# Mutations in a minibinder against a Salmonella peptidase C39 domain-containing protein

The target is a peptidase C39 domain-containing protein from Salmonella enterica I.

Target sequence: MTRAAPDVEEVLSERALSQWAQAISYVAGHYRVACSPGSIQANAPWFRGKSRTTALTQLARQAGLSFHAPDIDKTAFSQWRLPLVVELRDGQLLVIEHVNGEDAVDVFVIEEEGQRNRLTLSELLPEILYVAALRPLSALKDSRVDRYISRFKPDWMRELVLQDIRPYLPGRRLSD

Starting minibinder sequence: MSDAKRRGREFIAELKASDDPKEREIADFLEEFLNETPDEELMEEALFLENLFEANQIAKAIYQLSIVIEEAYRAQQ

All structures and changes in binding described here are computed predictions, not measurements.

## Trial 1: I26A

Put simply, I26A is predicted to make the binder stick much less tightly than the parent sequence, and it is dropped. Ile26, on binder helix 2, rests against target Trp156. With alanine there, the complex cannot be modelled reliably. The likely reason is that a methyl group is too small to cover the broad indole ring.

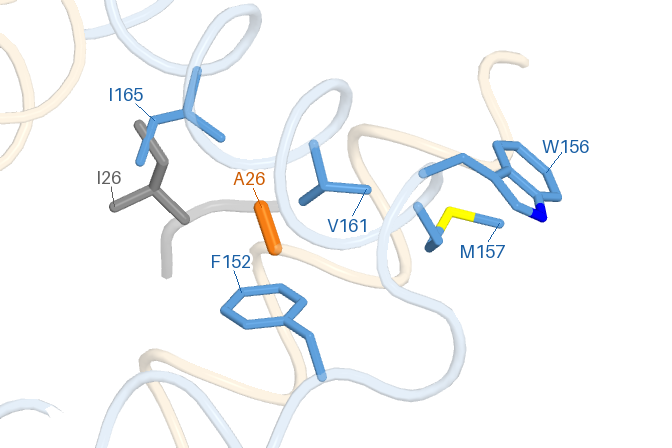
I26A beside target Phe152, Trp156 and Met157, with the old side chain gray, the new one orange and target residues blue. Each close-up shows one of several predicted models, with close polar atoms joined by dashes; only those that persist from model to model count as bonds in the text.

## Trial 2: E45S+F48A

Modelling E45S+F48A suggests far poorer binding, so the parent sequence stays. On binder helix 3, Glu45 forms salt bridges with target Arg144 and Arg147 and a hydrogen bond to Tyr148. Binder Phe48 lies against target Asp142, Arg144 and Tyr148. The variant has no dependable placement on the target. Stripping both charge and aromatic surface from one patch could explain this, though their effects cannot be separated.

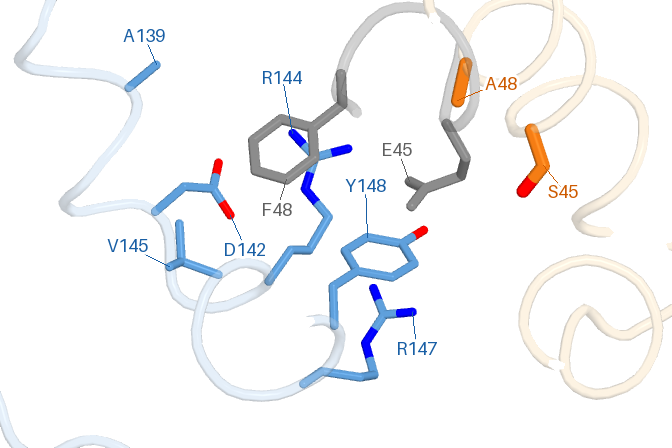
E45S+F48A with target Asp142, Arg144, Arg147 and Tyr148.

## Trial 3: I58Q

I58Q is predicted to be roughly neutral for binding and is not kept. Ile58, on binder helix 4, sits against target Met157 and Leu160, whereas glutamine only grazes Trp156 and Leu160. Elsewhere, binder Glu44 gains a salt bridge to target Arg144 and binder Phe48 reaches target Val145, while binder Asn51 loses its hydrogen bond to target Arg135. These shifts may cancel out.

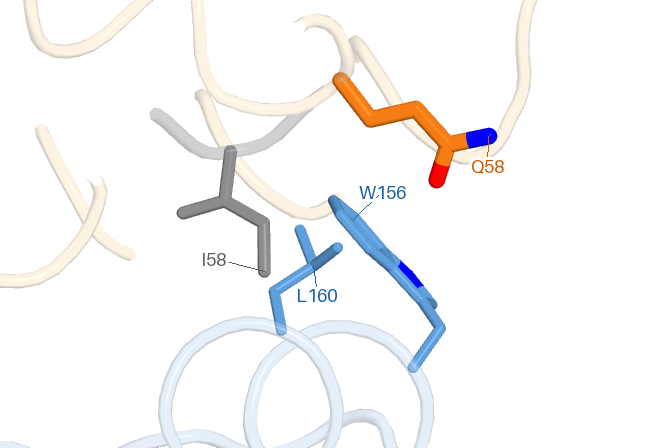
I58Q with target Trp156 and Leu160.

## Trial 4: K22E+E45N

Applied to this binder, K22E+E45N is predicted to be highly detrimental to binding, and it is discarded. Binder Lys22 lies along target Trp156, and glutamate offers that ring a shorter, negatively charged partner. Asparagine at binder position 45 lacks the charge that pairs with target Arg144 and Arg147. Either could matter, but no reliable complex emerges to show the new contacts.

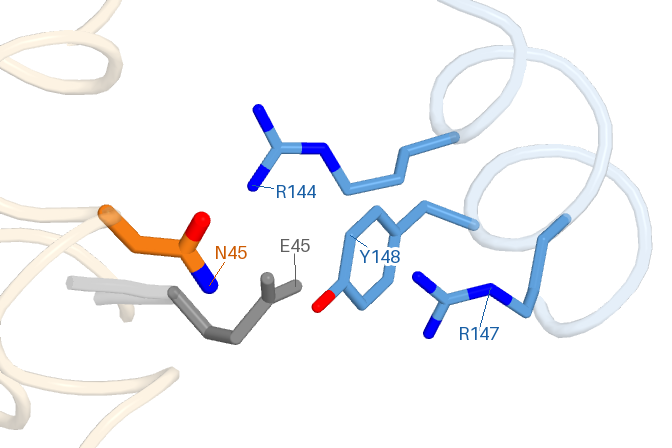
E45N with target Arg144, Arg147 and Tyr148.

## Trial 5: F29L+E45L

Computed against the parent sequence, F29L+E45L is strongly negative for binding and is rejected. Phe29, on binder helix 2, nestles among target Tyr148, Arg151, Phe152 and Met157. Leucine may fill this partly aromatic site less well, and at binder position 45 it cannot form salt bridges. The variant's binding position is uncertain, so both explanations rest on the old contacts.

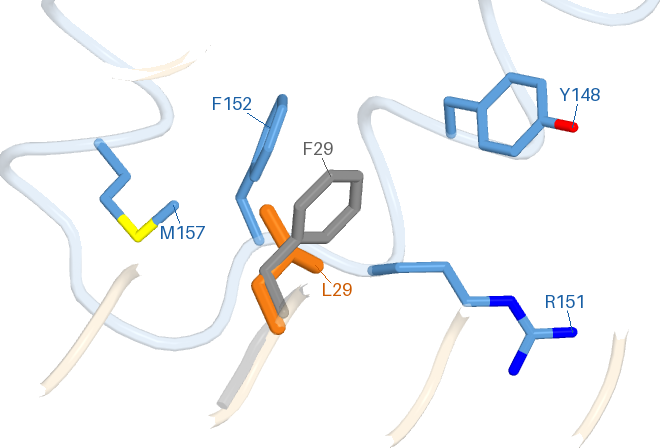
F29L with target Tyr148, Arg151, Phe152 and Met157.

## Trial 6: A55D+Y63W

A55D+Y63W is predicted to make the binder stick much more tightly, and the variant becomes the parent sequence. Tyr63, on binder helix 4, contacts target Pro70 and hydrogen-bonds to the backbone of Lys74 and Ala76. Tryptophan trades those bonds for broader packing across target His68, Pro70, Ala76, Arg81 and Leu84. Binder loop residue 55 only brushes the area around target His68, before and after.

Binder Glu50 also gains a hydrogen bond to target His68, while helix 2 loses some packing against target Tyr148 and Arg151. The larger ring is a plausible contributor, but neither mutation is tested alone.

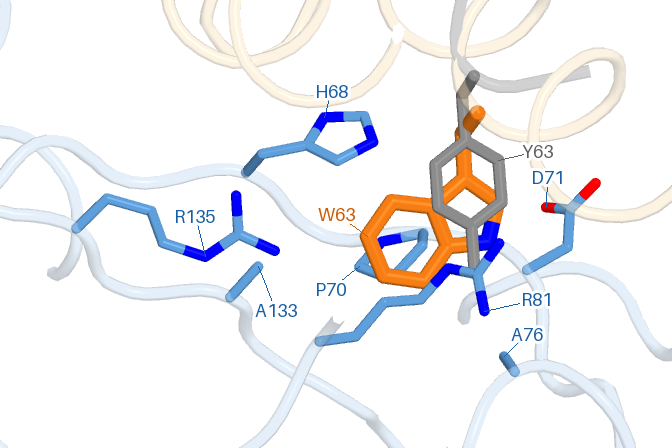
Y63W with target His68, Pro70, Ala76 and Arg81.

## Trial 7: F53Y+D55N+Q64L

Modelling F53Y+D55N+Q64L suggests much weaker binding, and none of the three is kept. In the parent sequence, loop residue Phe53 sits against target Phe152 and Val161, while binder Asp55 and Gln64 make only glancing contacts. Tyrosine may push a hydroxyl into a nonpolar site, but the variant yields no trustworthy complex in which to check this.

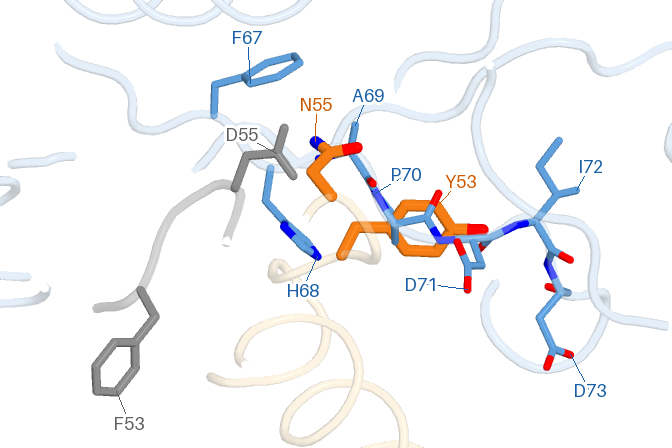
F53Y+D55N with the target stretch from Phe67 to Asp73.

## Trial 8: E32I+N51D+E54H

E32I+N51D+E54H is predicted to be very unfavorable for binding, leaving the parent sequence in place. Binder position 32 stays at the fringe of the interface, and binder Asp51 trades a hydrogen bond to target Ser66 for a salt bridge with Arg135. In the binder loop, His54 gives up glutamate's salt bridge to target Arg61 and meets His68 and Asp164 instead. Binder Trp63 also shifts from target Ala76 to Thr75. A new salt bridge evidently need not offset the changes around it.

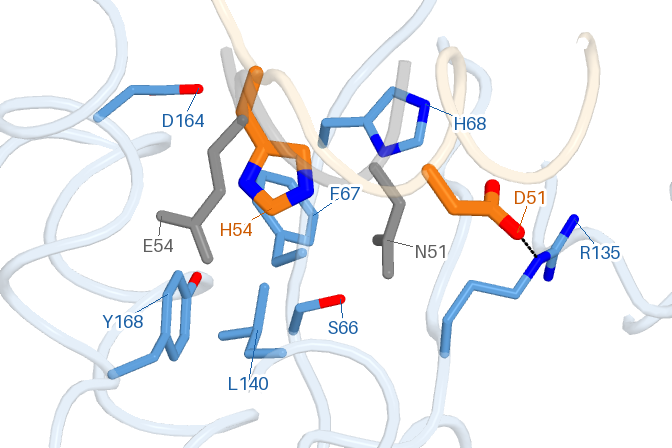
N51D+E54H with target Ser66, His68, Arg135 and Asp164.

## Trial 9: E54N

Applied to this parent sequence, E54N is predicted to be detrimental to binding and is dropped. Binder Glu54 pairs with target Arg61 but also sits near the like charge of Asp164. Asparagine hydrogen-bonds to target Asp164, removing both the repulsion and the salt bridge. The bridge from binder Lys60 to target Asp71 goes too, as does some packing by binder Leu47 and Trp63, so the cost may be spread over several sites.

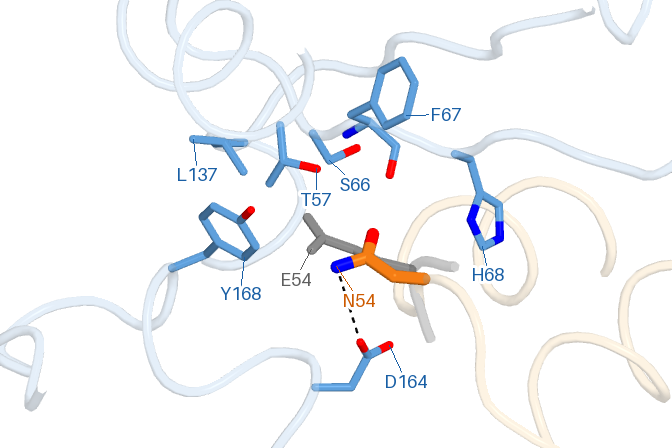
E54N with target Ser66, Leu137 and Asp164.

## Trial 10: K22R+E25D+N56Q

Compared with the parent sequence, K22R+E25D+N56Q is computed to be positive for binding, and all three mutations are carried forward. Binder Arg22 and Asp25 preserve the contacts with target Trp156, and the aspartate also meets target Pro154. On binder helix 4, Asn56 has no consistent partner, whereas the longer Gln56 lies against target Thr53 and His68 and hydrogen-bonds to the backbone of Phe67 and Ala69. That extra reach may help, although its share is not isolated.

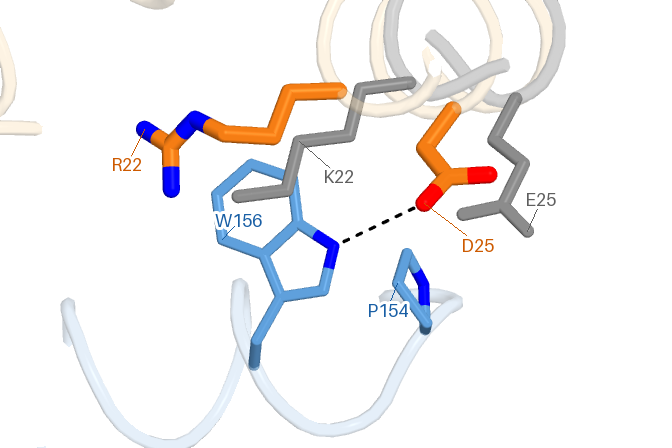
K22R+E25D with target Pro154 and Trp156.

## Trial 11: K60W+E70W

In short, K60W+E70W is expected to make the binder hold on far less tightly, and it is discarded. Binder Lys60 only skims target Ala69 and Asp71. Binder Glu70 hydrogen-bonds to target Ser78, leans on Trp80 and forms a salt bridge with Arg81. The variant finds no convincing fit, perhaps because these polar links are lost or because the bulky rings crowd helix 4 away from the target.

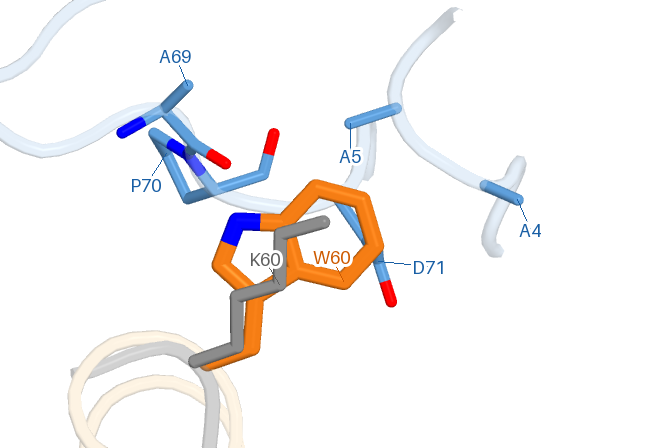
K60W with target Ala69, Pro70 and Asp71.

## Trial 12: E32W+E45L+A59T

Modelling E32W+E45L+A59T points to far poorer binding, so the parent sequence stands. Binder Trp32 turns a marginal contact into packing against target Tyr148, Arg151, Phe152 and Met157, while binder Thr59 meets target His68 as alanine does. Binder Leu45 loses the salt bridge to target Arg144 and the hydrogen bond to Tyr148, and binder Glu36, Leu52 and Phe53 also lose contacts. The added aromatic surface apparently cannot make up for these losses.

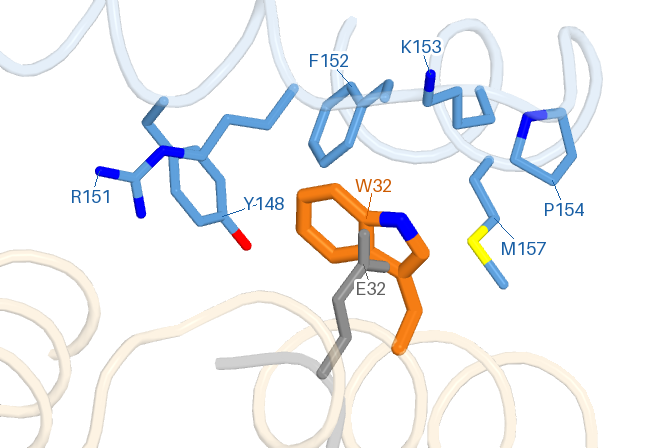
E32W with target Tyr148, Arg151, Phe152 and Met157.

## Trial 13: N51G

N51G is predicted to be favorable for binding and joins the parent sequence. Asn51, on binder helix 3, lies against target Arg135, while glycine makes only light contact with target Ser66 and the stretch from Arg135 to Ser138. Neighboring binder Glu50 now packs against target Arg135 and forms a salt bridge with it. Removing a side chain seems to make room for that pairing, even though glycine usually costs helix stability.

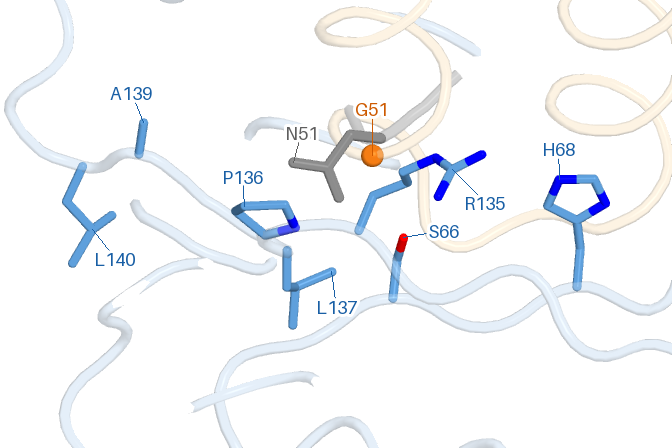
N51G with target Ser66, Arg135, Pro136 and Leu137.

## Trial 14: I26T+E50Q+R74T

In this binder, I26T+E50Q+R74T is predicted to be severely detrimental to binding and is rejected. Threonine at binder position 26 offers target Trp156 less nonpolar surface, and glutamine at binder position 50 cannot keep the salt bridge to target Arg135. Binder Arg74 hardly reaches target Ser78, so the first two mutations are likelier causes. The modelled complex is too uncertain to say more.

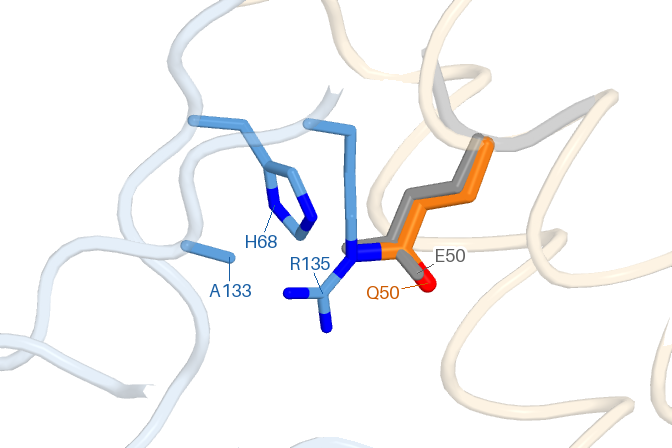
E50Q with target His68, Ala133 and Arg135.

## Trial 15: E36T+L47Y+E54I

Against the parent sequence, the computed outcome of E36T+L47Y+E54I is negative for binding, and it is dropped. Binder Thr36 gains a hydrogen bond to target Arg151. Binder Tyr47 leaves leucine's partner, target Trp80, for target Tyr31 and Arg135. Binder Ile54 packs against target Arg61, Ser66, Leu137 and Asp164 but has no charge to pair with the arginine. The new contacts may be worth less than those they replace.

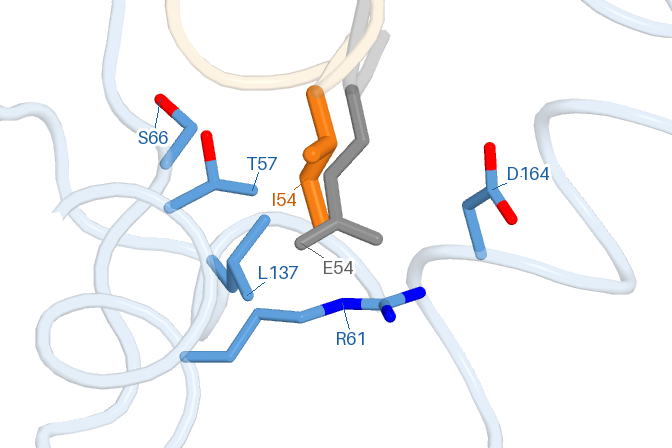
E54I with target Arg61, Ser66, Leu137 and Asp164.

## Trial 16: E54N

Put simply, E54N is now predicted to leave the binder sticking about as tightly as before, and it is not adopted. Binder Asn54 again gives up the salt bridge to target Arg61, but here it stays against target Leu137, meets Ser66 and hydrogen-bonds to the Phe67 backbone. Since trial 9, the parent sequence has gained K22R+E25D+N56Q and N51G, which may let asparagine find better compensation.

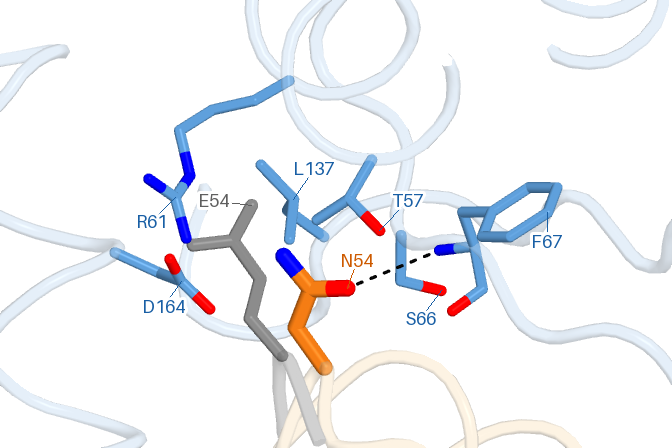
E54N with target Arg61, Ser66, Phe67 and Leu137.

## Trial 17: E44D

Modelling E44D suggests essentially unchanged binding, so the parent sequence is retained. Glu44, on binder helix 3, only grazes target Trp80 and Arg144, while aspartate settles against Trp80. Keeping the same charge at a peripheral position probably changes too little to matter.

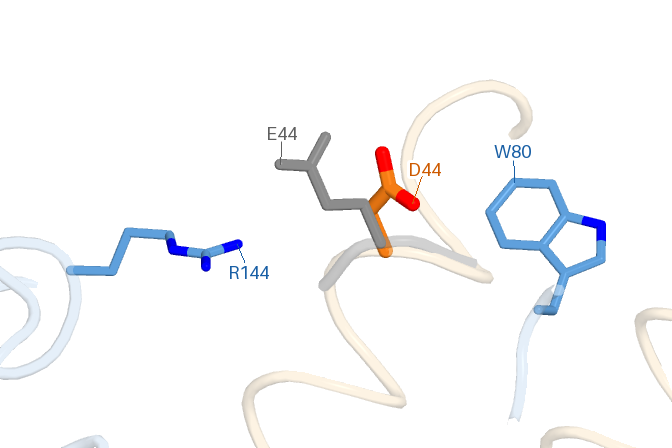
E44D with target Trp80 and Arg144.

## Trial 18: E44N+A59T+R74E

E44N+A59T+R74E is predicted to be unfavorable for binding and is not kept. Binder Asn44 still brushes target Trp80, binder Thr59 keeps alanine's contact with target His68, and binder Glu74 loses a faint contact with target Ser78. These small differences do not explain the result.

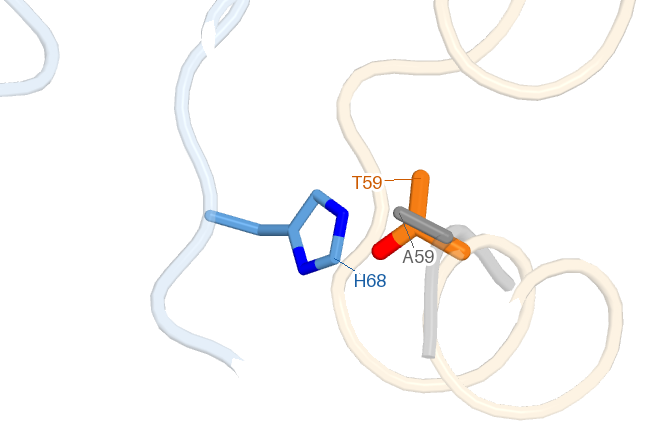
A59T with target His68.

## Final design: K22R+E25D+N51G+A55D+N56Q+Y63W

The best design comes from trial 13 and includes the mutations of trials 6 and 10. It is predicted to bind far better than the starting sequence, and its interface is modelled with confidence.

Final sequence: MSDAKRRGREFIAELKASDDPRERDIADFLEEFLNETPDEELMEEALFLEGLFEDQQIAKAIWQLSIVIEEAYRAQQ

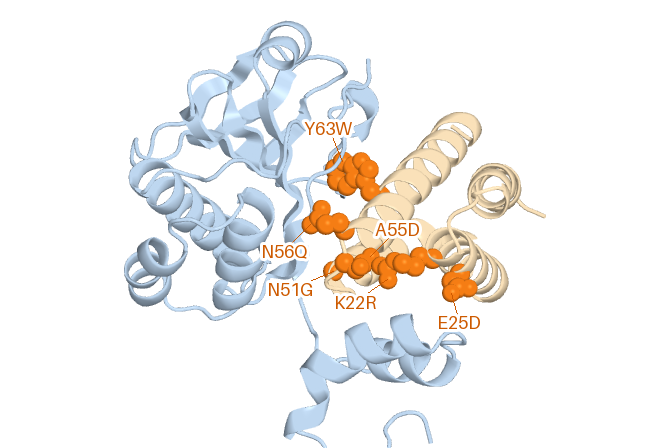
The whole final complex, with the target pale blue, the binder pale orange and side chains that differ from the start as orange spheres.

## What this target wants from a binder

The predictions favor substantial nonpolar side chains facing the target surface from Val145 to Val161. Binder Ile26 covers target Trp156, binder Phe29 and Phe48 meet target Tyr148, and binder Phe53 lies against target Phe152, Met157 and Val161. Around target His68, the favored design has a broad ring at binder position 63 and a glutamine at 56 that reaches the target backbone, though both arrive alongside other mutations.

The predictions also favor acidic partners for the target's arginines: binder Glu45 for Arg144 and Arg147, binder Glu50 for Arg135, and binder Glu70 for Arg81. Glycine at binder position 51, the only mutation predicted to help on its own, appears to clear space for the Glu50 pairing. The value of binder Glu54 depends on the surrounding sequence, while binder positions 44 and 58 tolerate aspartate and glutamine, respectively.

The clearest change to avoid is cutting binder Ile26 down to alanine. The predictions also disfavor every tested combination that replaces binder Phe29, Phe48 or Phe53, or removes the charge of Glu45, Glu50 or Glu70, although individual effects are unresolved. Overall, they favor adding contacts while keeping these nonpolar anchors and charge pairs in place.